# Fitting a minibinder to an Rrf2 family regulator

How does a small protein grip a surface that is greasy in one place and charged right beside it? This site on a bacterial Rrf2 family transcriptional regulator mixed a tryptophan and several aliphatic side chains with arginines, acidic residues and glycine backbone. A binder had to cover nonpolar surface without leaving polar groups stripped of water and short of partners.

The target sequence: MGLSSRVKYALLALLELASHPASAPPLTIGEITGRQAIPDRYLEQILTSLRRGGIVQSQRGSRGGYTLAREAWQVTLLEIVVLVDGDRKETESNETPTIERDIVREIWEQASGQAQAVLGRYTLQNLVQKRDARKQKNPMYYI

The starting minibinder, 63 residues long: DPTRRRLERLERAFDSVKAEDYNLFAAILRIIIVKTKSEENRAYAQTLLNRIEARIRAYMAAQ

In silico complex, binder last:
Amino acid sequence: MGLSSRVKYALLALLELASHPASAPPLTIGEITGRQAIPDRYLEQILTSLRRGGIVQSQRGSRGGYTLAREAWQVTLLEIVVLVDGDRKETESNETPTIERDIVREIWEQASGQAQAVLGRYTLQNLVQKRDARKQKNPMYYI
Amino acid sequence: DPTRRRLERLERAFDSVKAEDYNLFAAILRIIIVKTKSEENRAYAQTLLNRIEARIRAYMAAQ
């Protein structure tokens, strides 16, 4: 479980959605790609996965676009990672067990479990707060 | 069935879930609901999700 390009782009898109004023029209794909330079092919797939997972919602019509479906504090990083990268092959279990394979598997499962716990405690709101703090400290990020 | 065993472990742990872990508990259940091919497991996970969401709402109201 690592930071794939798909997860990176999903987090960038979600940061834009979470920072978007509730009073403004929903964000279009073009607006999101214009702000974060996300390749169109990734963003469409990512938004489909996030919509199916109940993280974003879409609105039809001439004022259509995307908004968050849940508050940013209700959306964990774990959900985002699993929904976006959940198409990875998970089963390689047709191998013959050996002591060595069992040891490697156990350590990897332990490390993955700790990573999942950490990802489950951080939310999209935590990322928004970190972004806002850094923008205030170093405005040159946005010039 | 690994998913059913995970759901049973989550149910047994429900009363012990600390507030800092409410969102993680809910996230695991939402992931199971999206991924599982078993309607029985989906319904089970949804029941647990409803319970933890009620606890989250009560917690937020008390803050």

The binder's second helix lay across the site, while its third touched the target's Trp73. Each design was built on the best so far, called the reference, and compared with it. All structures and changes in binding came from computation, not experiment.

## Design 1: R30I

The binder's Arg30, on helix 2, rested against the target's Glu79 and Arg70, bringing two positive charges close together. Per the model, R30I probably lowered affinity, and it was dropped.

No reliable bound structure emerged. Isoleucine removed the charge repulsion, but may have been too short to replace arginine's contacts.

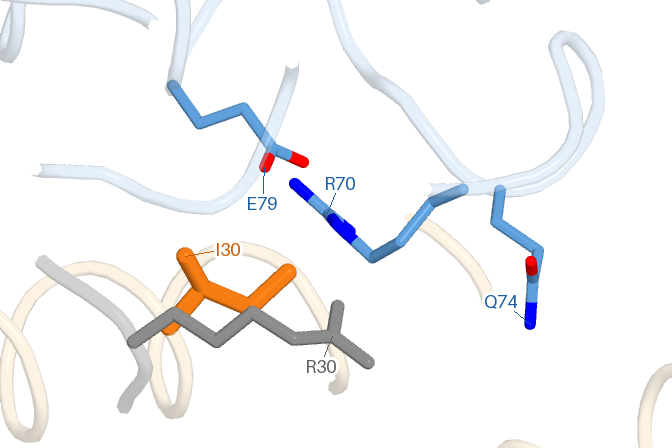
R30I with the old side chain in gray, the new one in orange and the target's Arg70, Gln74 and Glu79 in blue. Each close-up shows one of several predicted models, with close polar atoms joined by dashes; the discussion ignores those that don't recur across predictions.

## Design 2: D21S, L24I and R30Y

Along helix 2, Asp21 formed a salt bridge with the target's Arg121, Leu24 touched its Gly120, and Arg30 met its Arg70 and Glu79. With all three replaced, recognition of the target was expected to deteriorate, so the reference stood.

The binder could not be placed with confidence. Losing the salt bridge may have hurt, but the three effects could not be separated.

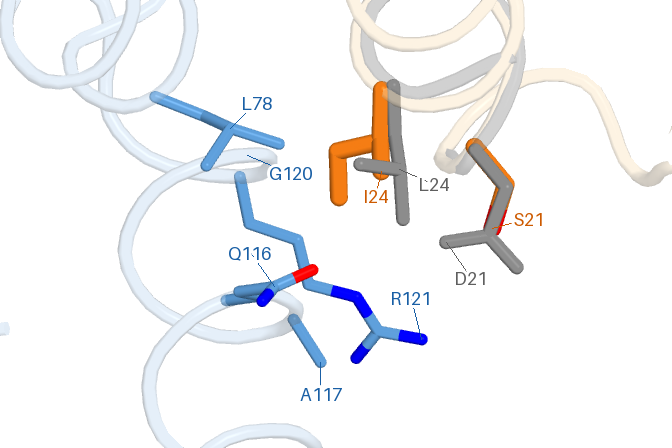
L24I and D21S laid onto the earlier design's pose, near the target's Leu78, Gly120 and Arg121.

## Design 3: A27P

Ala27, on helix 2, packed its methyl group against the target's Thr76. Introduced into the binder, A27P compromised predicted affinity and was discarded.

The binding geometry was uncertain. Proline lacks the amide hydrogen that helical hydrogen bonding needs, so it may have distorted the helix at a close contact.

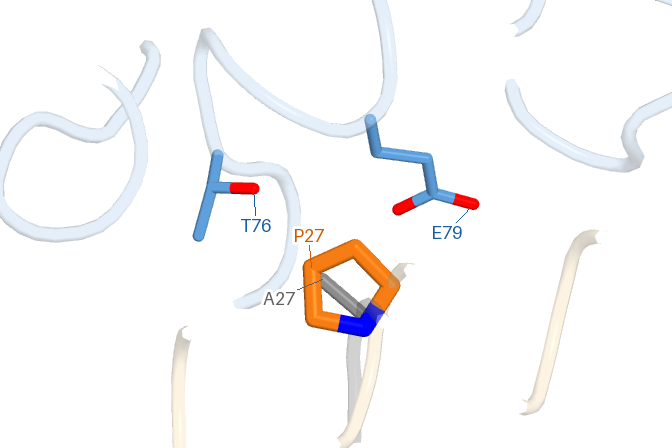
A27P beside the target's Thr76 and Glu79.

## Design 4: R30M

Flexible, uncharged methionine replaced the binder's Arg30 next to the target's Arg70 and Glu79. Engineered into the reference, this mutation loosened modelled binding and was not kept.

There were no dependable new contacts to inspect. Like isoleucine, methionine offered little hydrogen bonding, which may have mattered in such polar surroundings.

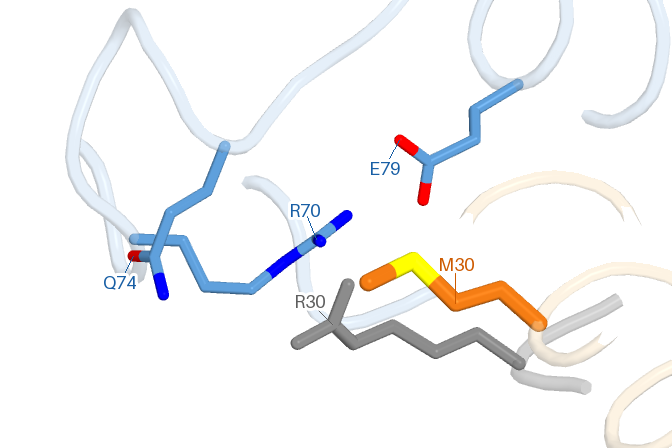
R30M among the target's Arg70, Gln74 and Glu79.

## Design 5: N23T

Asn23, on helix 2, hydrogen-bonded to the backbone of the target's Trp73. The affinity prediction for N23T was a large improvement, and this design became the reference.

Thr23 bonded instead to the backbone of the target's Gly120 and packed against its Thr123. On helix 3, the binder's Glu53 gained a hydrogen bond to the target's Gln74. Threonine's compact pairing of hydroxyl and methyl probably let the binder settle more snugly.

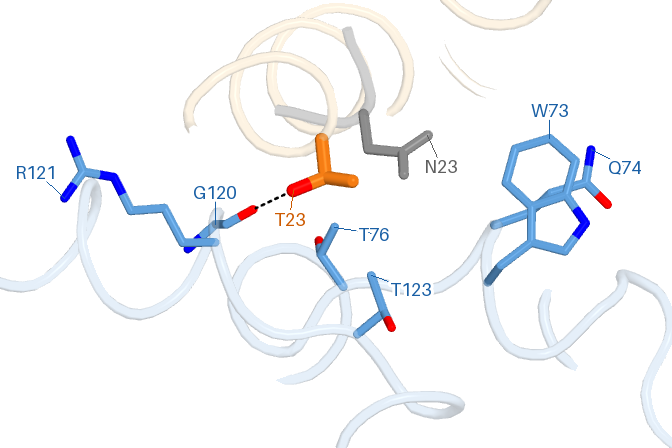
N23T with the target's Trp73, Gly120 and Thr123.

## Design 6: T23V, L24T and R57Y

The binder's Thr23 contacted the target's Gly120 and Thr123, and Leu24 touched its Ala117 and Gly120. Arg57, on helix 3, leaned on the target's Trp73. The triple mutant was flagged as probably binding far more loosely in the model, and was set aside.

No convincing complex was found. Valine resembles threonine but lacks its hydroxyl, making the lost hydrogen bond one suspect among three mutations.

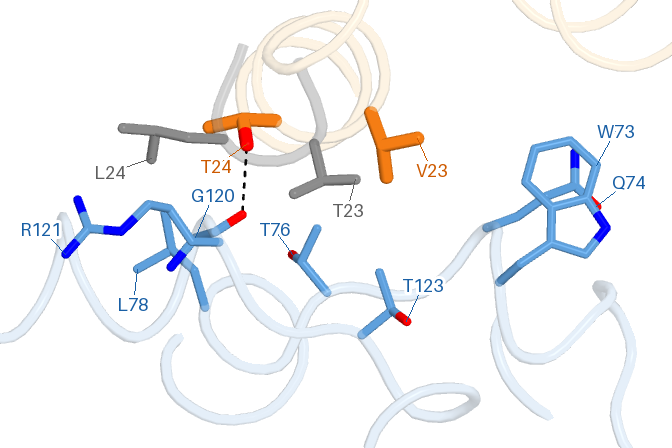
T23V and L24T near the target's Leu78, Gly120 and Thr123.

## Design 7: R12A

Arg12, on the binder's first helix, had no lasting contact with the target. According to the model, R12A probably left affinity about the same, and arginine stayed.

Ala12 made no steady contact either, consistent with a position outside the interface.

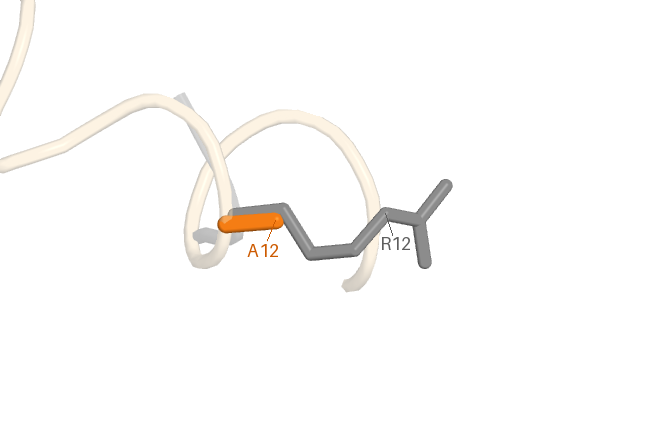
R12A, with no target residue near enough to draw.

## Design 8: A27E

Glutamate replaced the binder's small Ala27, which sat against the target's Thr76. With this change, recognition was predicted to deteriorate sharply, so alanine remained.

The model settled on no clear arrangement. Glutamate was plausibly too large, and the target's nearby Glu79 could have repelled it.

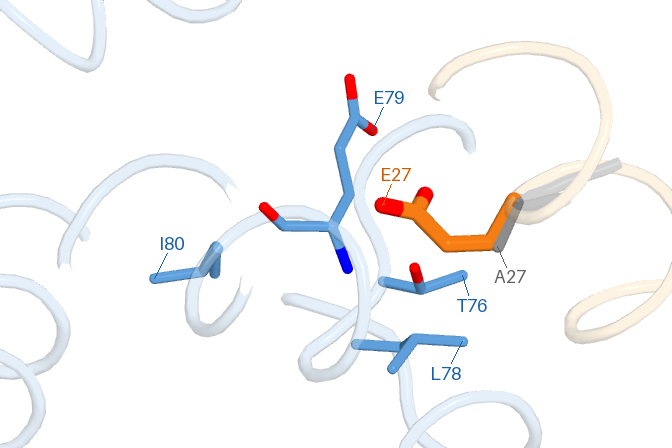
A27E laid onto the earlier design's pose, beside the target's Thr76, Leu78 and Glu79.

## Design 9: L24I

The binder's Leu24 packed against the target's Ala117 and Gly120, sharing a backbone-to-backbone hydrogen bond with the glycine. Introduced alone, L24I severely compromised computed affinity and was rejected.

Ile24 kept all those contacts, so they did not explain the loss. Branching closer to the backbone may have made the fit awkward.

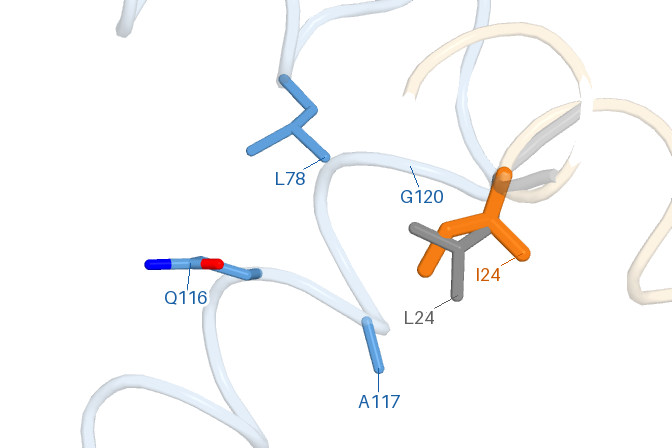
L24I facing the target's Leu78, Gln116, Ala117 and Gly120.

## Design 10: R30F, I31S and E53A

The binder's Arg30 met the target's Arg70 and Glu79, and Ile31 covered its Leu78 and Val82. On helix 3, Glu53 touched the target's Trp73 and hydrogen-bonded to its Gln74. Built into the reference, these mutations greatly loosened predicted binding, and none was kept.

Without a trustworthy structure, the cause stayed open. Serine gave up hydrophobic bulk, while neither phenylalanine nor alanine could supply a side-chain hydrogen bond.

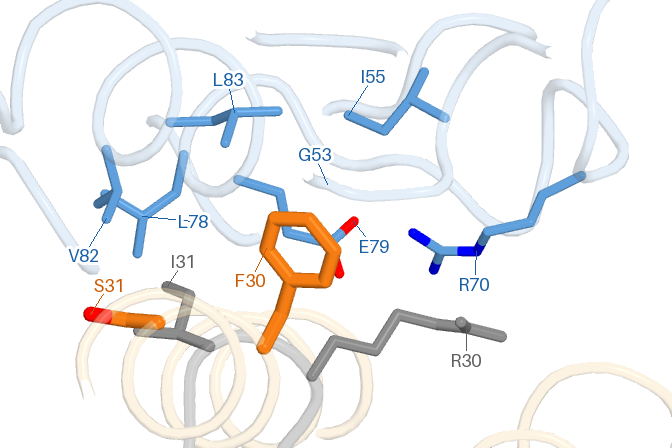
R30F and I31S near the target's Arg70, Leu78, Glu79 and Val82.

## Design 11: L24Y

Tyrosine replaced the binder's Leu24 over the target's Ala117 and Gly120. The computed verdict on affinity was an improvement, and L24Y joined N23T in the reference.

Tyr24 preserved that packing and the backbone hydrogen bond, and also reached the target's Leu78 and Gln116. Alanine and glycine leave room on a helix surface, which the broad ring probably filled more completely.

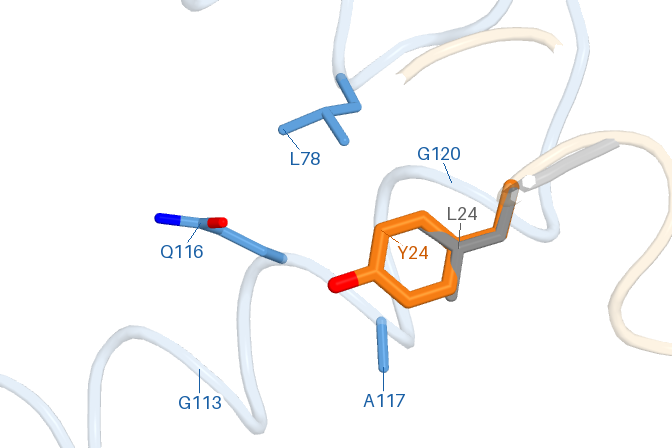
L24Y against the target's Leu78, Gln116, Ala117 and Gly120.

## Design 12: A27K

Long, positively charged lysine replaced the binder's Ala27 opposite the target's Thr76. The model flagged A27K as probably much looser than the reference, and it went no further.

Its position on the target was unresolved. Since both charges fared badly here, limited space seemed the likeliest explanation.

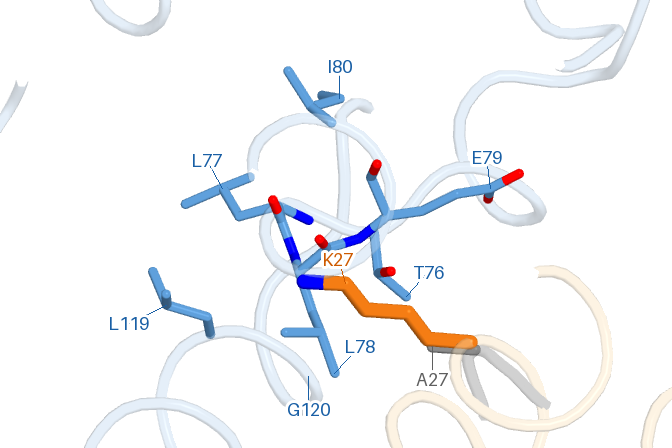
A27K laid onto the earlier design's pose, near the target's Thr76, Leu78 and Glu79.

## Design 13: E20I, R30Y and V34Y

On helix 2, Glu20 packed against the target's Arg121 and formed a salt bridge with it. Arg30 still met the target's Arg70 and Glu79, and Val34 now touched its Gly53. Per the model, the three mutations together probably boosted affinity, and all entered the reference.

Ile20 lost the salt bridge but kept the packing. Tyr30 retained both neighbors, shed the positive charge and hydrogen-bonded to the target's Gln74, against which the binder's Glu53 now also packed. Tyr34 spread across the target's Arg52, Gly53 and Leu83. Broader coverage and less repulsion may both have helped, though no single mutation could be credited.

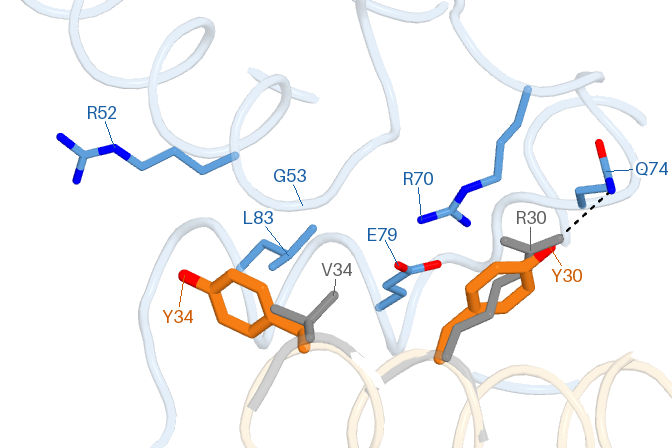
R30Y and V34Y with the target's Arg52, Gly53, Arg70, Gln74, Glu79 and Leu83.

## Design 14: I20Y, T23D and E53Y

The binder's Ile20 touched the target's Arg121, Thr23 engaged its Gly120 and Thr123, and Glu53 met its Trp73 and Gln74. With these replaced, recognition was expected to worsen greatly, so the reference held.

No binding mode was well supported. Aspartate may have pushed a charge against the target's backbone, though either tyrosine could also have interfered.

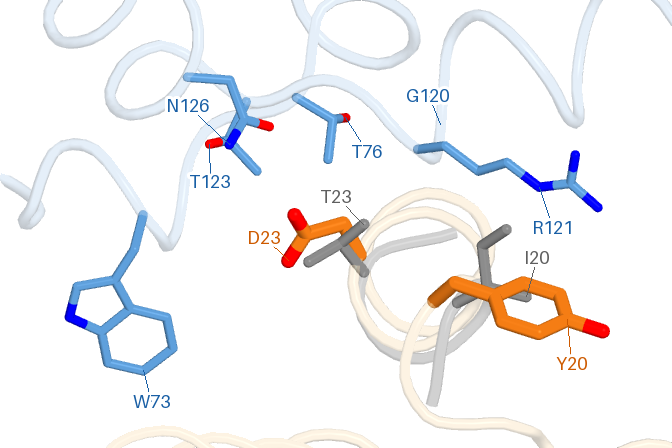
T23D and I20Y laid onto the earlier design's pose, near the target's Gly120, Arg121 and Thr123.

## Design 15: R12A

In the updated reference, the binder's Arg12 still had no regular partner on the target. Introduced here, R12A roughly conserved predicted affinity and was not adopted.

As before, alanine gained no lasting contact.

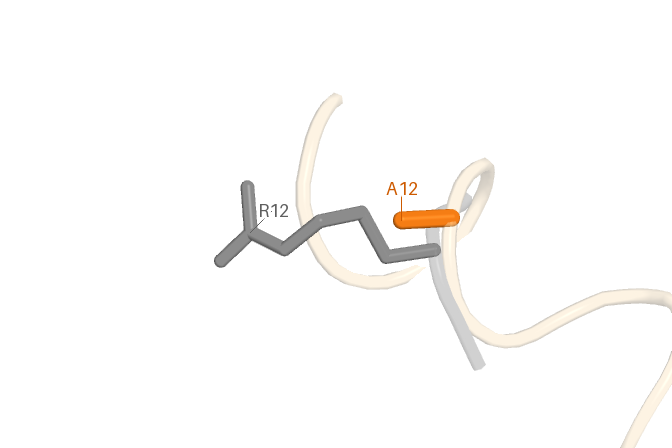
R12A, with no target residue within drawing distance.

## Design 16: F14Y

Phe14, also on helix 1, made no persistent contact with the target. Engineered into the reference, F14Y essentially preserved modelled binding, and phenylalanine stayed.

The added hydroxyl found no steady target partner, which probably explained its indifference.

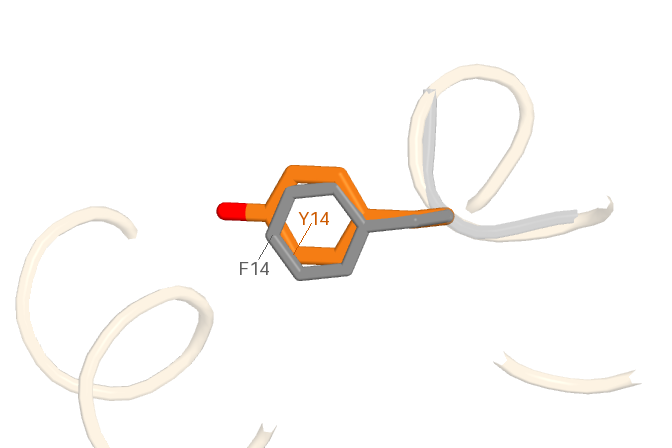
F14Y, with no target residue close enough to show.

## What this target wants from a binder

The best was design 13, carrying E20I, N23T, L24Y, R30Y and V34Y. It was predicted to bind far better than the starting minibinder, through a confidently modelled interface.

Its sequence: DPTRRRLERLERAFDSVKAIDYTYFAAILYIIIYKTKSEENRAYAQTLLNRIEARIRAYMAAQ

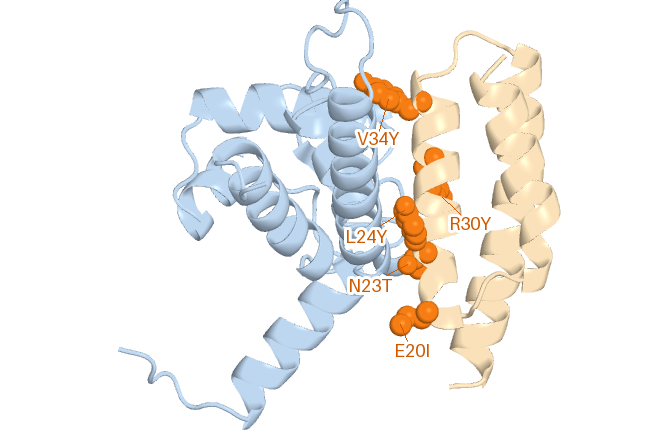
The final complex, with the target pale blue, the binder pale orange and side chains that differ from the start as orange spheres.

The predictions favored a close-fitting helix 2: threonine at position 23 to hydrogen-bond with the target's backbone, tyrosine at 24 to cover its small residues, and little alanine at 27. Tyrosines at 30 and 34 were favored as a group with isoleucine at 20.

Around them, the binder's Ile31 covered the target's Leu78 and Val82, while the binder's Asp21 and Lys35 formed salt bridges with the target's Arg121 and Asp87, respectively. Helix 3 set Glu53, Ile56, Arg57 and Met60 against the target's Trp73. None of these supporting residues was tested alone.

The predictions argued against proline or long charged residues at binder position 27, isoleucine at 24, and isoleucine or methionine at 30. The helix 1 mutations made little difference. Overall, they favored small side chains where the proteins came closest, and rings where there was room to spread.